User: A glycine on one of my target's helices has no side chain to shield its backbone, and a 64-residue minibinder is modelled lying right across it. The target is a VOC domain-containing protein from Sphingomonadales.

Target sequence: MAALLAGNSVDVGIVTNNEDAMIGFYCGILGLSLAGEATLPNGARIRRIACGQSVLRLYIPPSPVQPRPDEHWSAVAGLRYCAMRIDNLATVVDDCRREGVTIVQDVVEPRAGVSAALIADPDGNVIELMQVGNGKQQAE

Starting binder: QNKSIEELFMKYFEQLLEEILKQYESGKINYSEFLEKRRLAYRLRYAFSRGNFKKAARLMKELQ

Predicted starting complex, target first:
């Protein structure tokens, strides 16, 4: 029996020791909305950041945990990056550069009509920013 | 009682968000202005968390 999906999205969990920088990055630099919070019985906290129909869930452990190893995202197997489709790629990447956000890969066009860049959040997690078409002229 | 700079900033930040919401709810600013002020407040939080205190000070002035 296949899973019966009740929605059209997948949420992503990010464990972080660095709540303030992470919230500032996703909400201030990328402009996403803080959409909720919860405290778990063990004292851990969840901060929910809306990204379209998906949610980025910042899991803040009750005590600091081992930081993520500093490895290139493609050098180790596993879940390595998240992708967001946006309509203003060049503008967002320029703003990221001015704000000192790590640009893992500058804007490239791997095929006609598709542009992408890779940035890192304050913990070094890779975010792909992807644009299909002109952005401004896309209604869908 | 010597409060950390981080604790003082977070108290200020929470009050700033409350004031921005109050301005919107009272009609002093429209929804677009509210979203922009809230985004700038989170940029201030980011700048502070990264030790960029010159940027933080500029943002505090802009948010007056």
């Amino acid at each position: 029996m296949a899973a019966l999906l009740a929605g059209n999205s997948v949420d992503v969990g990010i464990v972080t020791n660095n709540e303030d920088a992470m919230i500032g990055f996703y909400c201030g630099i990328l402009g996403l909305s803080l959409a909720g919070e919860a405290t778990l019985p063990n004292g851990a906290r969840i901060r929910r950041i809306a990204c379209g129909q998906s949610v980025l869930r910042l899991y803040i452990p009750p005590s600091p945990v081992q930081p993520r190893p500093d490895e290139h995202w493609s050098a180790v197997a596993g879940l390595r990056y998240c992708a967001m489709r946006i309509d203003n790629l060049a503008t967002v990447v320029d703003d990221c550069r001015r704000e000192g956000v790590t640009i893992v890969q500058d804007v490239v066009e791997p095929r006609a009509g598709v542009s992408a860049a890779l940035i890192a959040d304050p913990d070094g997690n890779v975010i792909e920013l992807m644009q299909v078409g002109n952005g401004k002229q896309q209604a869908e | 009682q010597n409060k950390s700079i981080e604790e003082l900033f977070m108290k200020y930040f929470e009050q700033l968000l409350e004031e921005i919401l109050k301005q919107y709810e009272s009609g002093k600013i429209n929804y677009s202005e509210f979203l922009e002020k809230r985004r700038l407040a989170y940029r201030l939080r980011y700048a502070f968390s990264r030790g960029n205190f010159k940027k933080a000070a500029r943002l505090m002035k802009e948010l007056q």

How do they fit together?

Model: That glycine is G28, and the binder's second helix covers it. Binder R39 and R43 hydrogen-bond to its backbone and form salt bridges with target D95, while R43 and third-helix K55 pair with target E99. Binder Y42 lies against target I23, C27 and L34, and binder Y46 against target G24, F25 and I29. Further along, binder R45 and S49 meet target D20. All structures and binding effects here come from computation, not from laboratory measurement.

User: The starting design is the running best for the first trial. Is the R38S variant going to bind the target worse?

Model: No, it is predicted to bind about equally. Binder R38, on the second helix, only grazes target S33, and serine makes no lasting contact. Binder R43 also slips off target I29, at no evident cost. The starting design stays.

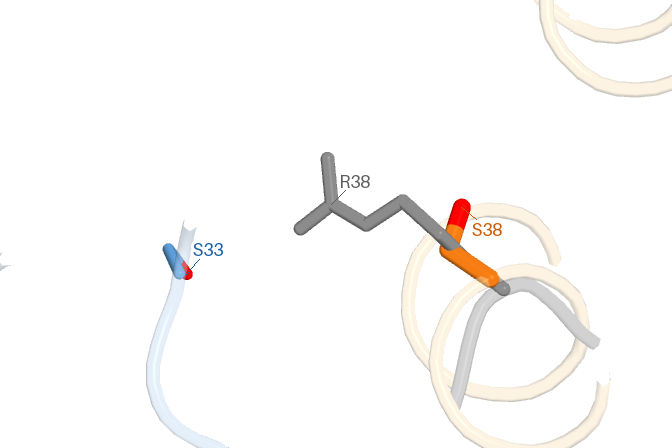
R38S near target S33, with the old side chain in gray, the new one in orange and target residues in blue. In every panel, a dashed line is a polar contact in that particular model; the text goes by what most predictions agree on, which may be fewer bonds.

User: Is the S49N variant a weaker or stronger partner for the target?

Model: Far weaker, the prediction suggests, so it is dropped. Binder S49 fits against target D20 and A21, and with asparagine the binder has no reliable placement. There may be little room here for a larger side chain.

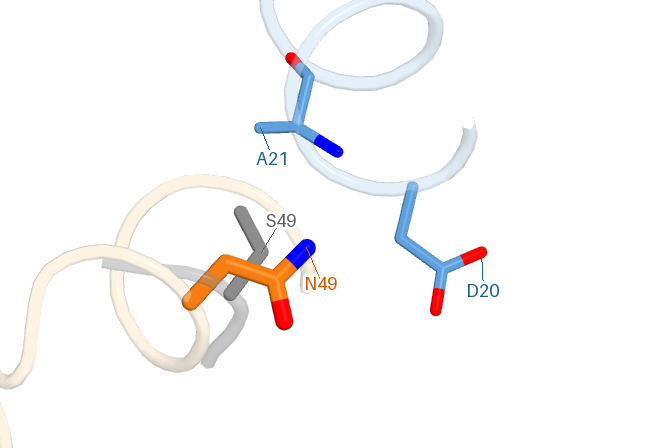
S49N beside target D20 and A21.

User: Assuming a variant with R38Q, R39M and S49K were built, would it beat the running best at binding the target?

Model: Probably not; it is expected to fall far short, and no trustworthy bound structure emerges. Methionine cannot reproduce binder R39's hydrogen bonds to target G28 and I29 or its salt bridge with target D95. Lysine may also crowd the space S49 occupies. The blame cannot be divided among the mutations.

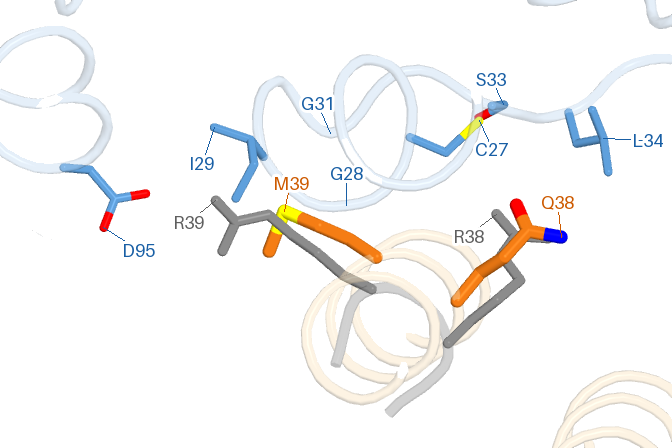
R39M and R38Q with target G28, I29, G31, S33 and D95.

User: How would you describe the impact of R43A, S49A and R50Y on binding?

Model: Strongly negative, by prediction, with no dependable docking. Alanine removes binder R43's links to target G28, D95 and E99, S49 loses its hydroxyl, and a bulky ring replaces R50, which only brushes target P122. Any of these could contribute.

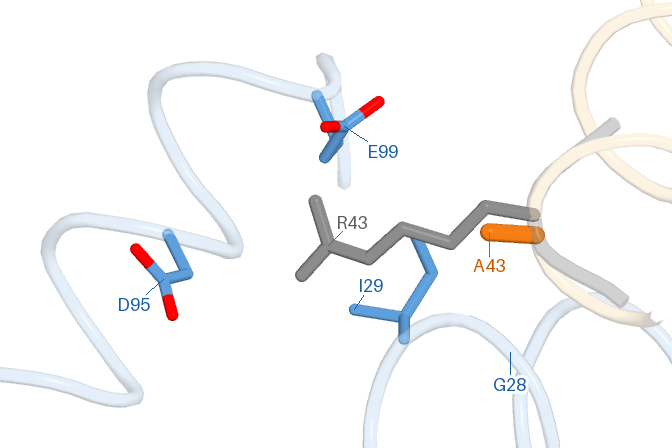
R43A with target G28, I29, D95 and E99.

User: Is a variant with M10L, R39K and Y42M going to bind worse?

Model: Yes, far worse in the prediction, and its position on the target is uncertain. Binder M10, on the first helix, hardly reaches target D20, so the other mutations are likelier causes. Lysine keeps R39's charge but lacks its branched hydrogen-bonding group, and methionine lacks the flat ring that Y42 lays against target I23, C27 and L34.

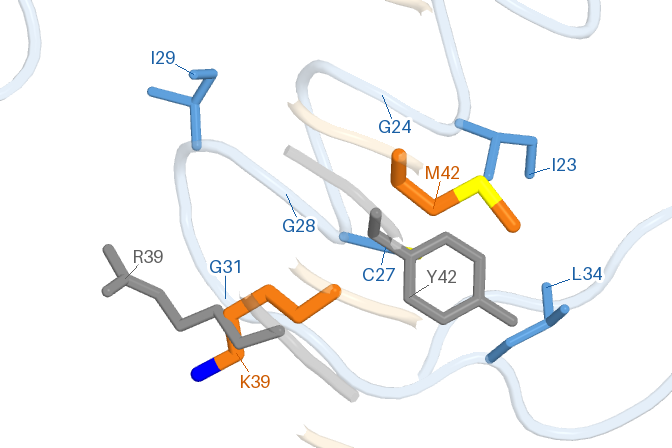
Y42M and R39K with target I23, C27, G28, I29 and L34.

User: Do R45E and Y46E together make a weaker or stronger partner?

Model: A much weaker one, as computed, with no convincing bound arrangement. R45E turns a salt bridge with target D20 into a likely repulsion. Y46E puts a charge where a ring covers target G24, F25 and I29, a largely nonpolar patch that would offer glutamate little in return for shedding its water.

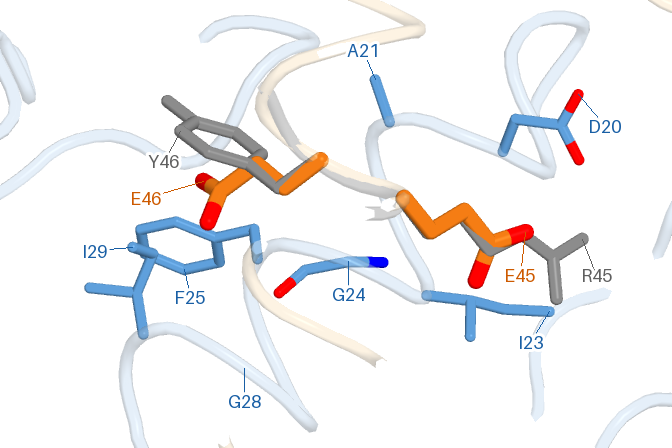
Y46E and R45E laid onto the earlier design's pose, with target D20, I23, G24, F25 and I29.

User: If the R45H and Y46F variant were built, would it beat the running best?

Model: Probably not; it is predicted to fall short. Histidine touches target D20 and A21 but forms no salt bridge. Phenylalanine keeps the tyrosine's contacts and adds target E99 and V101.

The neighbors shift too. Binder R38 reaches target L34, binder R50 hydrogen-bonds to the backbone of target G100, binder Y42 trades target C27 for G24, and binder S49 leaves target D20 and A21. The gains apparently do not cover the losses.

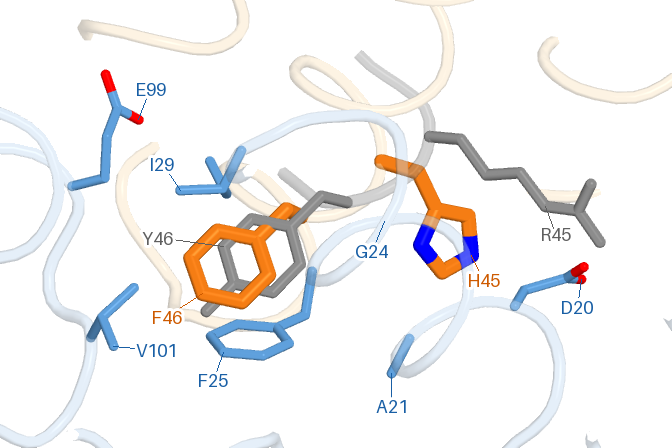
Y46F and R45H with target D20, A21, F25, I29, E99 and V101.

User: What impact do R39N, Y46H and K55Y have on binding?

Model: A large negative one is predicted, and the binder cannot be placed with confidence. Asparagine is probably too short to replace R39 at the target backbone, histidine is smaller and more polar than Y46, and tyrosine cannot form K55's salt bridge with target E99. The starting design remains the running best.

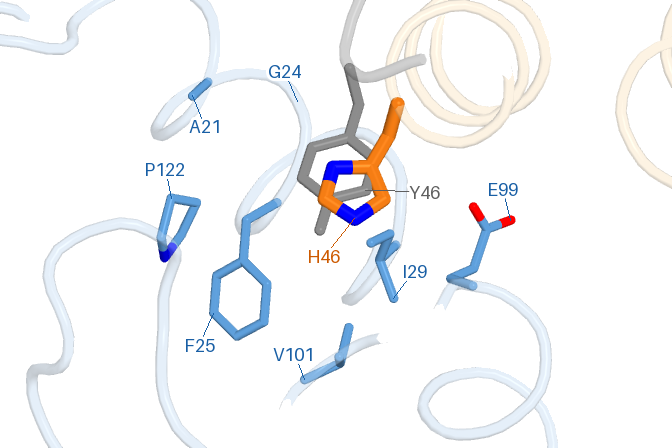
Y46H with target G24, F25, I29, V101 and P122.

User: Is the R45M variant going to bind the target worse?

Model: No, better, according to the prediction, and it becomes the running best. Methionine keeps contact with target D20 and I23 while giving up the salt bridge to D20. Binder R45 also sits near the positive target R47, so a neutral chain plausibly relieves that repulsion while suiting the nonpolar I23.

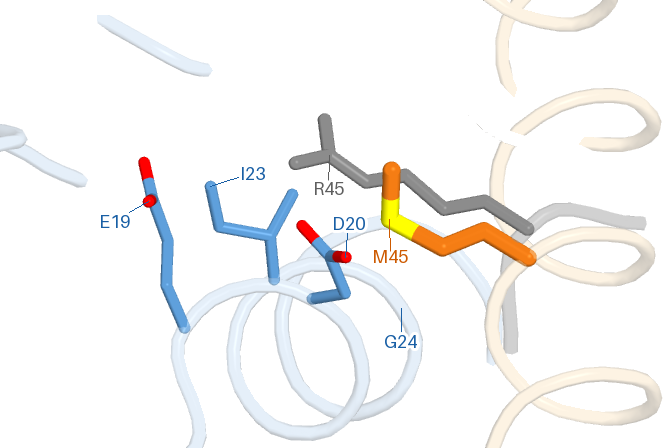
R45M with target E19, D20, I23 and G24.

User: Does adding L8K and M10K make a weaker or stronger partner?

Model: Stronger, it appears from the modelling, and both first-helix mutations are carried forward. In the running best, binder M10 rests against target D20, and lysine turns that into a salt bridge. This may restore the pairing lost with R45M, from a different helix. Binder position 8 has no lasting target contact either way, though its share is not isolated.

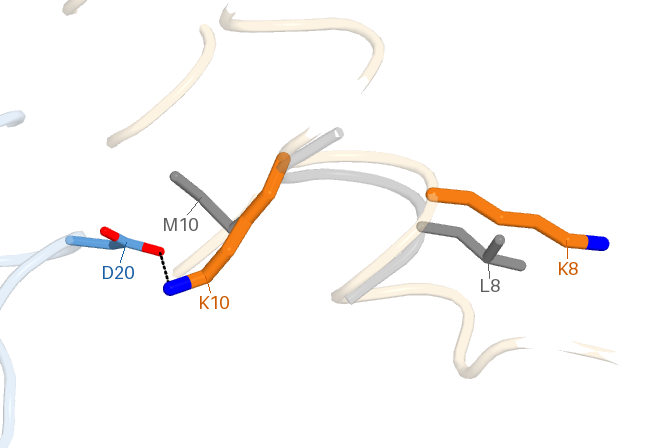
M10K and L8K with target D20.

User: Assuming the R50L variant were built, would it beat the running best?

Model: Probably not; they are predicted to be about even. This second-helix position swaps a faint touch on target P122 for one on target A21, which suggests it is peripheral. R50 stays.

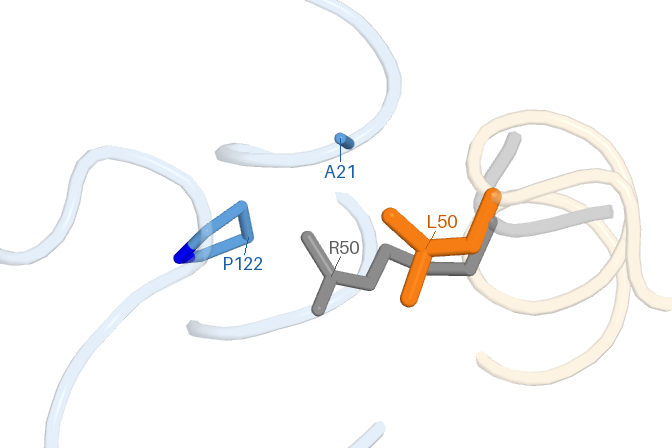
R50L with target A21 and P122.

User: How would you describe the impact of R39Y with R50I?

Model: Very negative, going by the prediction. Tyrosine still touches target G28, but loses R39's hydrogen bonds to the backbone of target G28 and I29 and its contact with G31. Isoleucine settles against target G100. Since binder position 50 tolerates leucine, R39Y is the likelier cause.

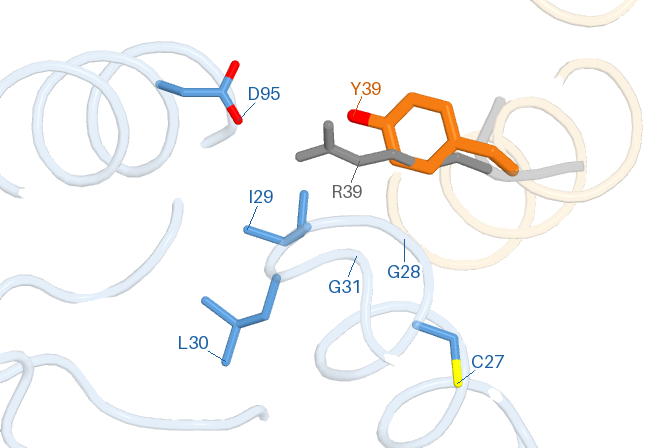
R39Y with target G28, I29, G31 and D95.

User: Is the K55R variant going to bind worse?

Model: No, about equally, as computed. Either positive side chain forms the salt bridge from the third helix to target E99, so the running best is unchanged.

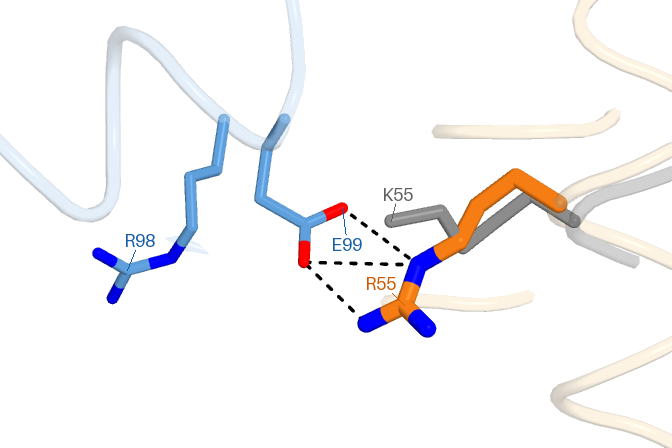
K55R with target R98 and E99.

User: Is a variant with Q1N, R43T and K55R a weaker or stronger partner?

Model: Stronger, the prediction indicates, and it becomes the running best. Threonine keeps the contact and backbone hydrogen bond with target G28, but gives up R43's packing against target I29 and E99 and its salt bridges with D95 and E99. Binder R39 also loses its hydrogen bond to target I29. Binder position 1 makes no stable contact, and R55 still pairs with target E99.

These contacts do not explain the gain. K55R alone is neutral, and a short side chain may sit more easily over glycine, but R43T is not tested separately.

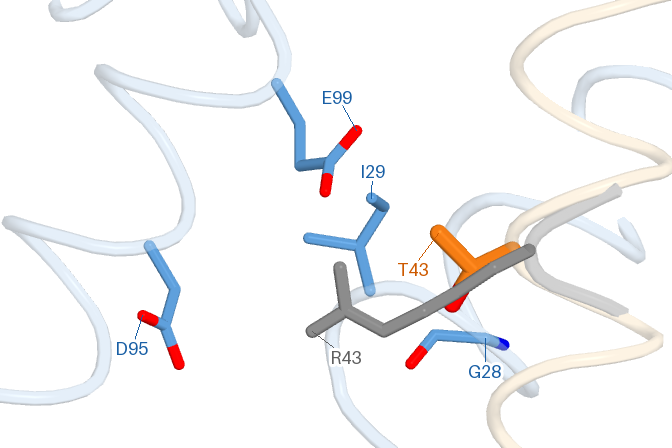
R43T with target G28, I29, D95 and E99.

User: Would a variant with R39M and Y46F, if built, beat this running best?

Model: Probably not; it is expected to fall far short. Methionine still lies against target G28 and G31 but loses the hydrogen bond to G28. Phenylalanine keeps Y46's contacts, now including target V101 and P122, and adds E99. The lost hydrogen bond is a plausible cause, although both variants containing Y46F fare worse, so the tyrosine hydroxyl may matter too.

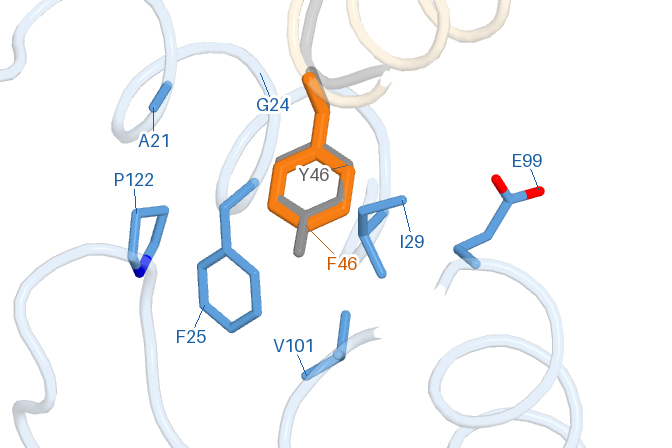
Y46F with target G24, F25, I29, E99, V101 and P122.

User: How would you describe the impact of E14Y and E18G on binding?

Model: Negligible, by prediction. Neither first-helix position holds a contact with the target before or after, and the mutations are not kept.

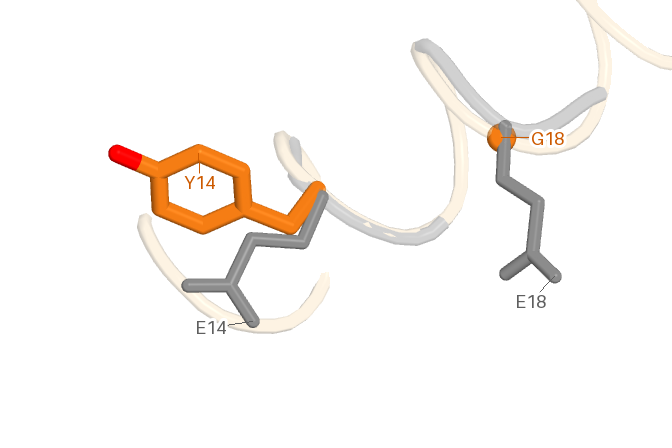
E14Y and E18G, with no target residue close enough to be drawn.

User: Which design is best overall?

Model: The one carrying Q1N, L8K, M10K, R43T, R45M and K55R. It is predicted to bind far better than the start, and its interface is modelled with confidence.

Final binder: NNKSIEEKFKKYFEQLLEEILKQYESGKINYSEFLEKRRLAYTLMYAFSRGNFKRAARLMKELQ

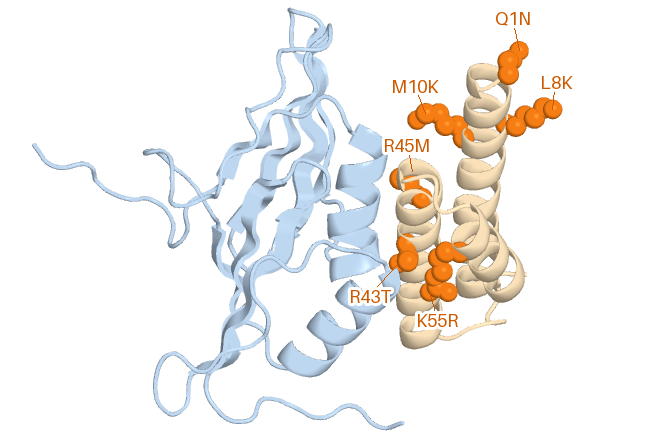
The final complex, with the target in pale blue, the binder in pale orange and side chains that differ from the start as orange spheres.

User: What does this target want from a binder?

Model: The predictions favor a helix that hydrogen-bonds to the backbone of target G28, here through binder R39 and T43. Beside them, they favor the aromatic rings of binder Y42, over target I23, C27 and L34, and binder Y46, over target G24, F25, I29, V101 and P122. Near target D20, they favor neutral methionine at binder position 45 and small serine at 49. Positive side chains on the flanking helices complete the site, with binder K10 pairing with target D20, and lysine or arginine at binder position 55 with target E99.

The predictions argue against enlarging binder S49 or putting a charge at binder position 45, which lies near both the acidic D20 and the basic R47 of the target. Every variant replacing binder R39, Y42 or Y46 also fares worse, though always with other mutations alongside. Binder positions 14, 18, 38 and 50 each accept a substitution with little predicted effect.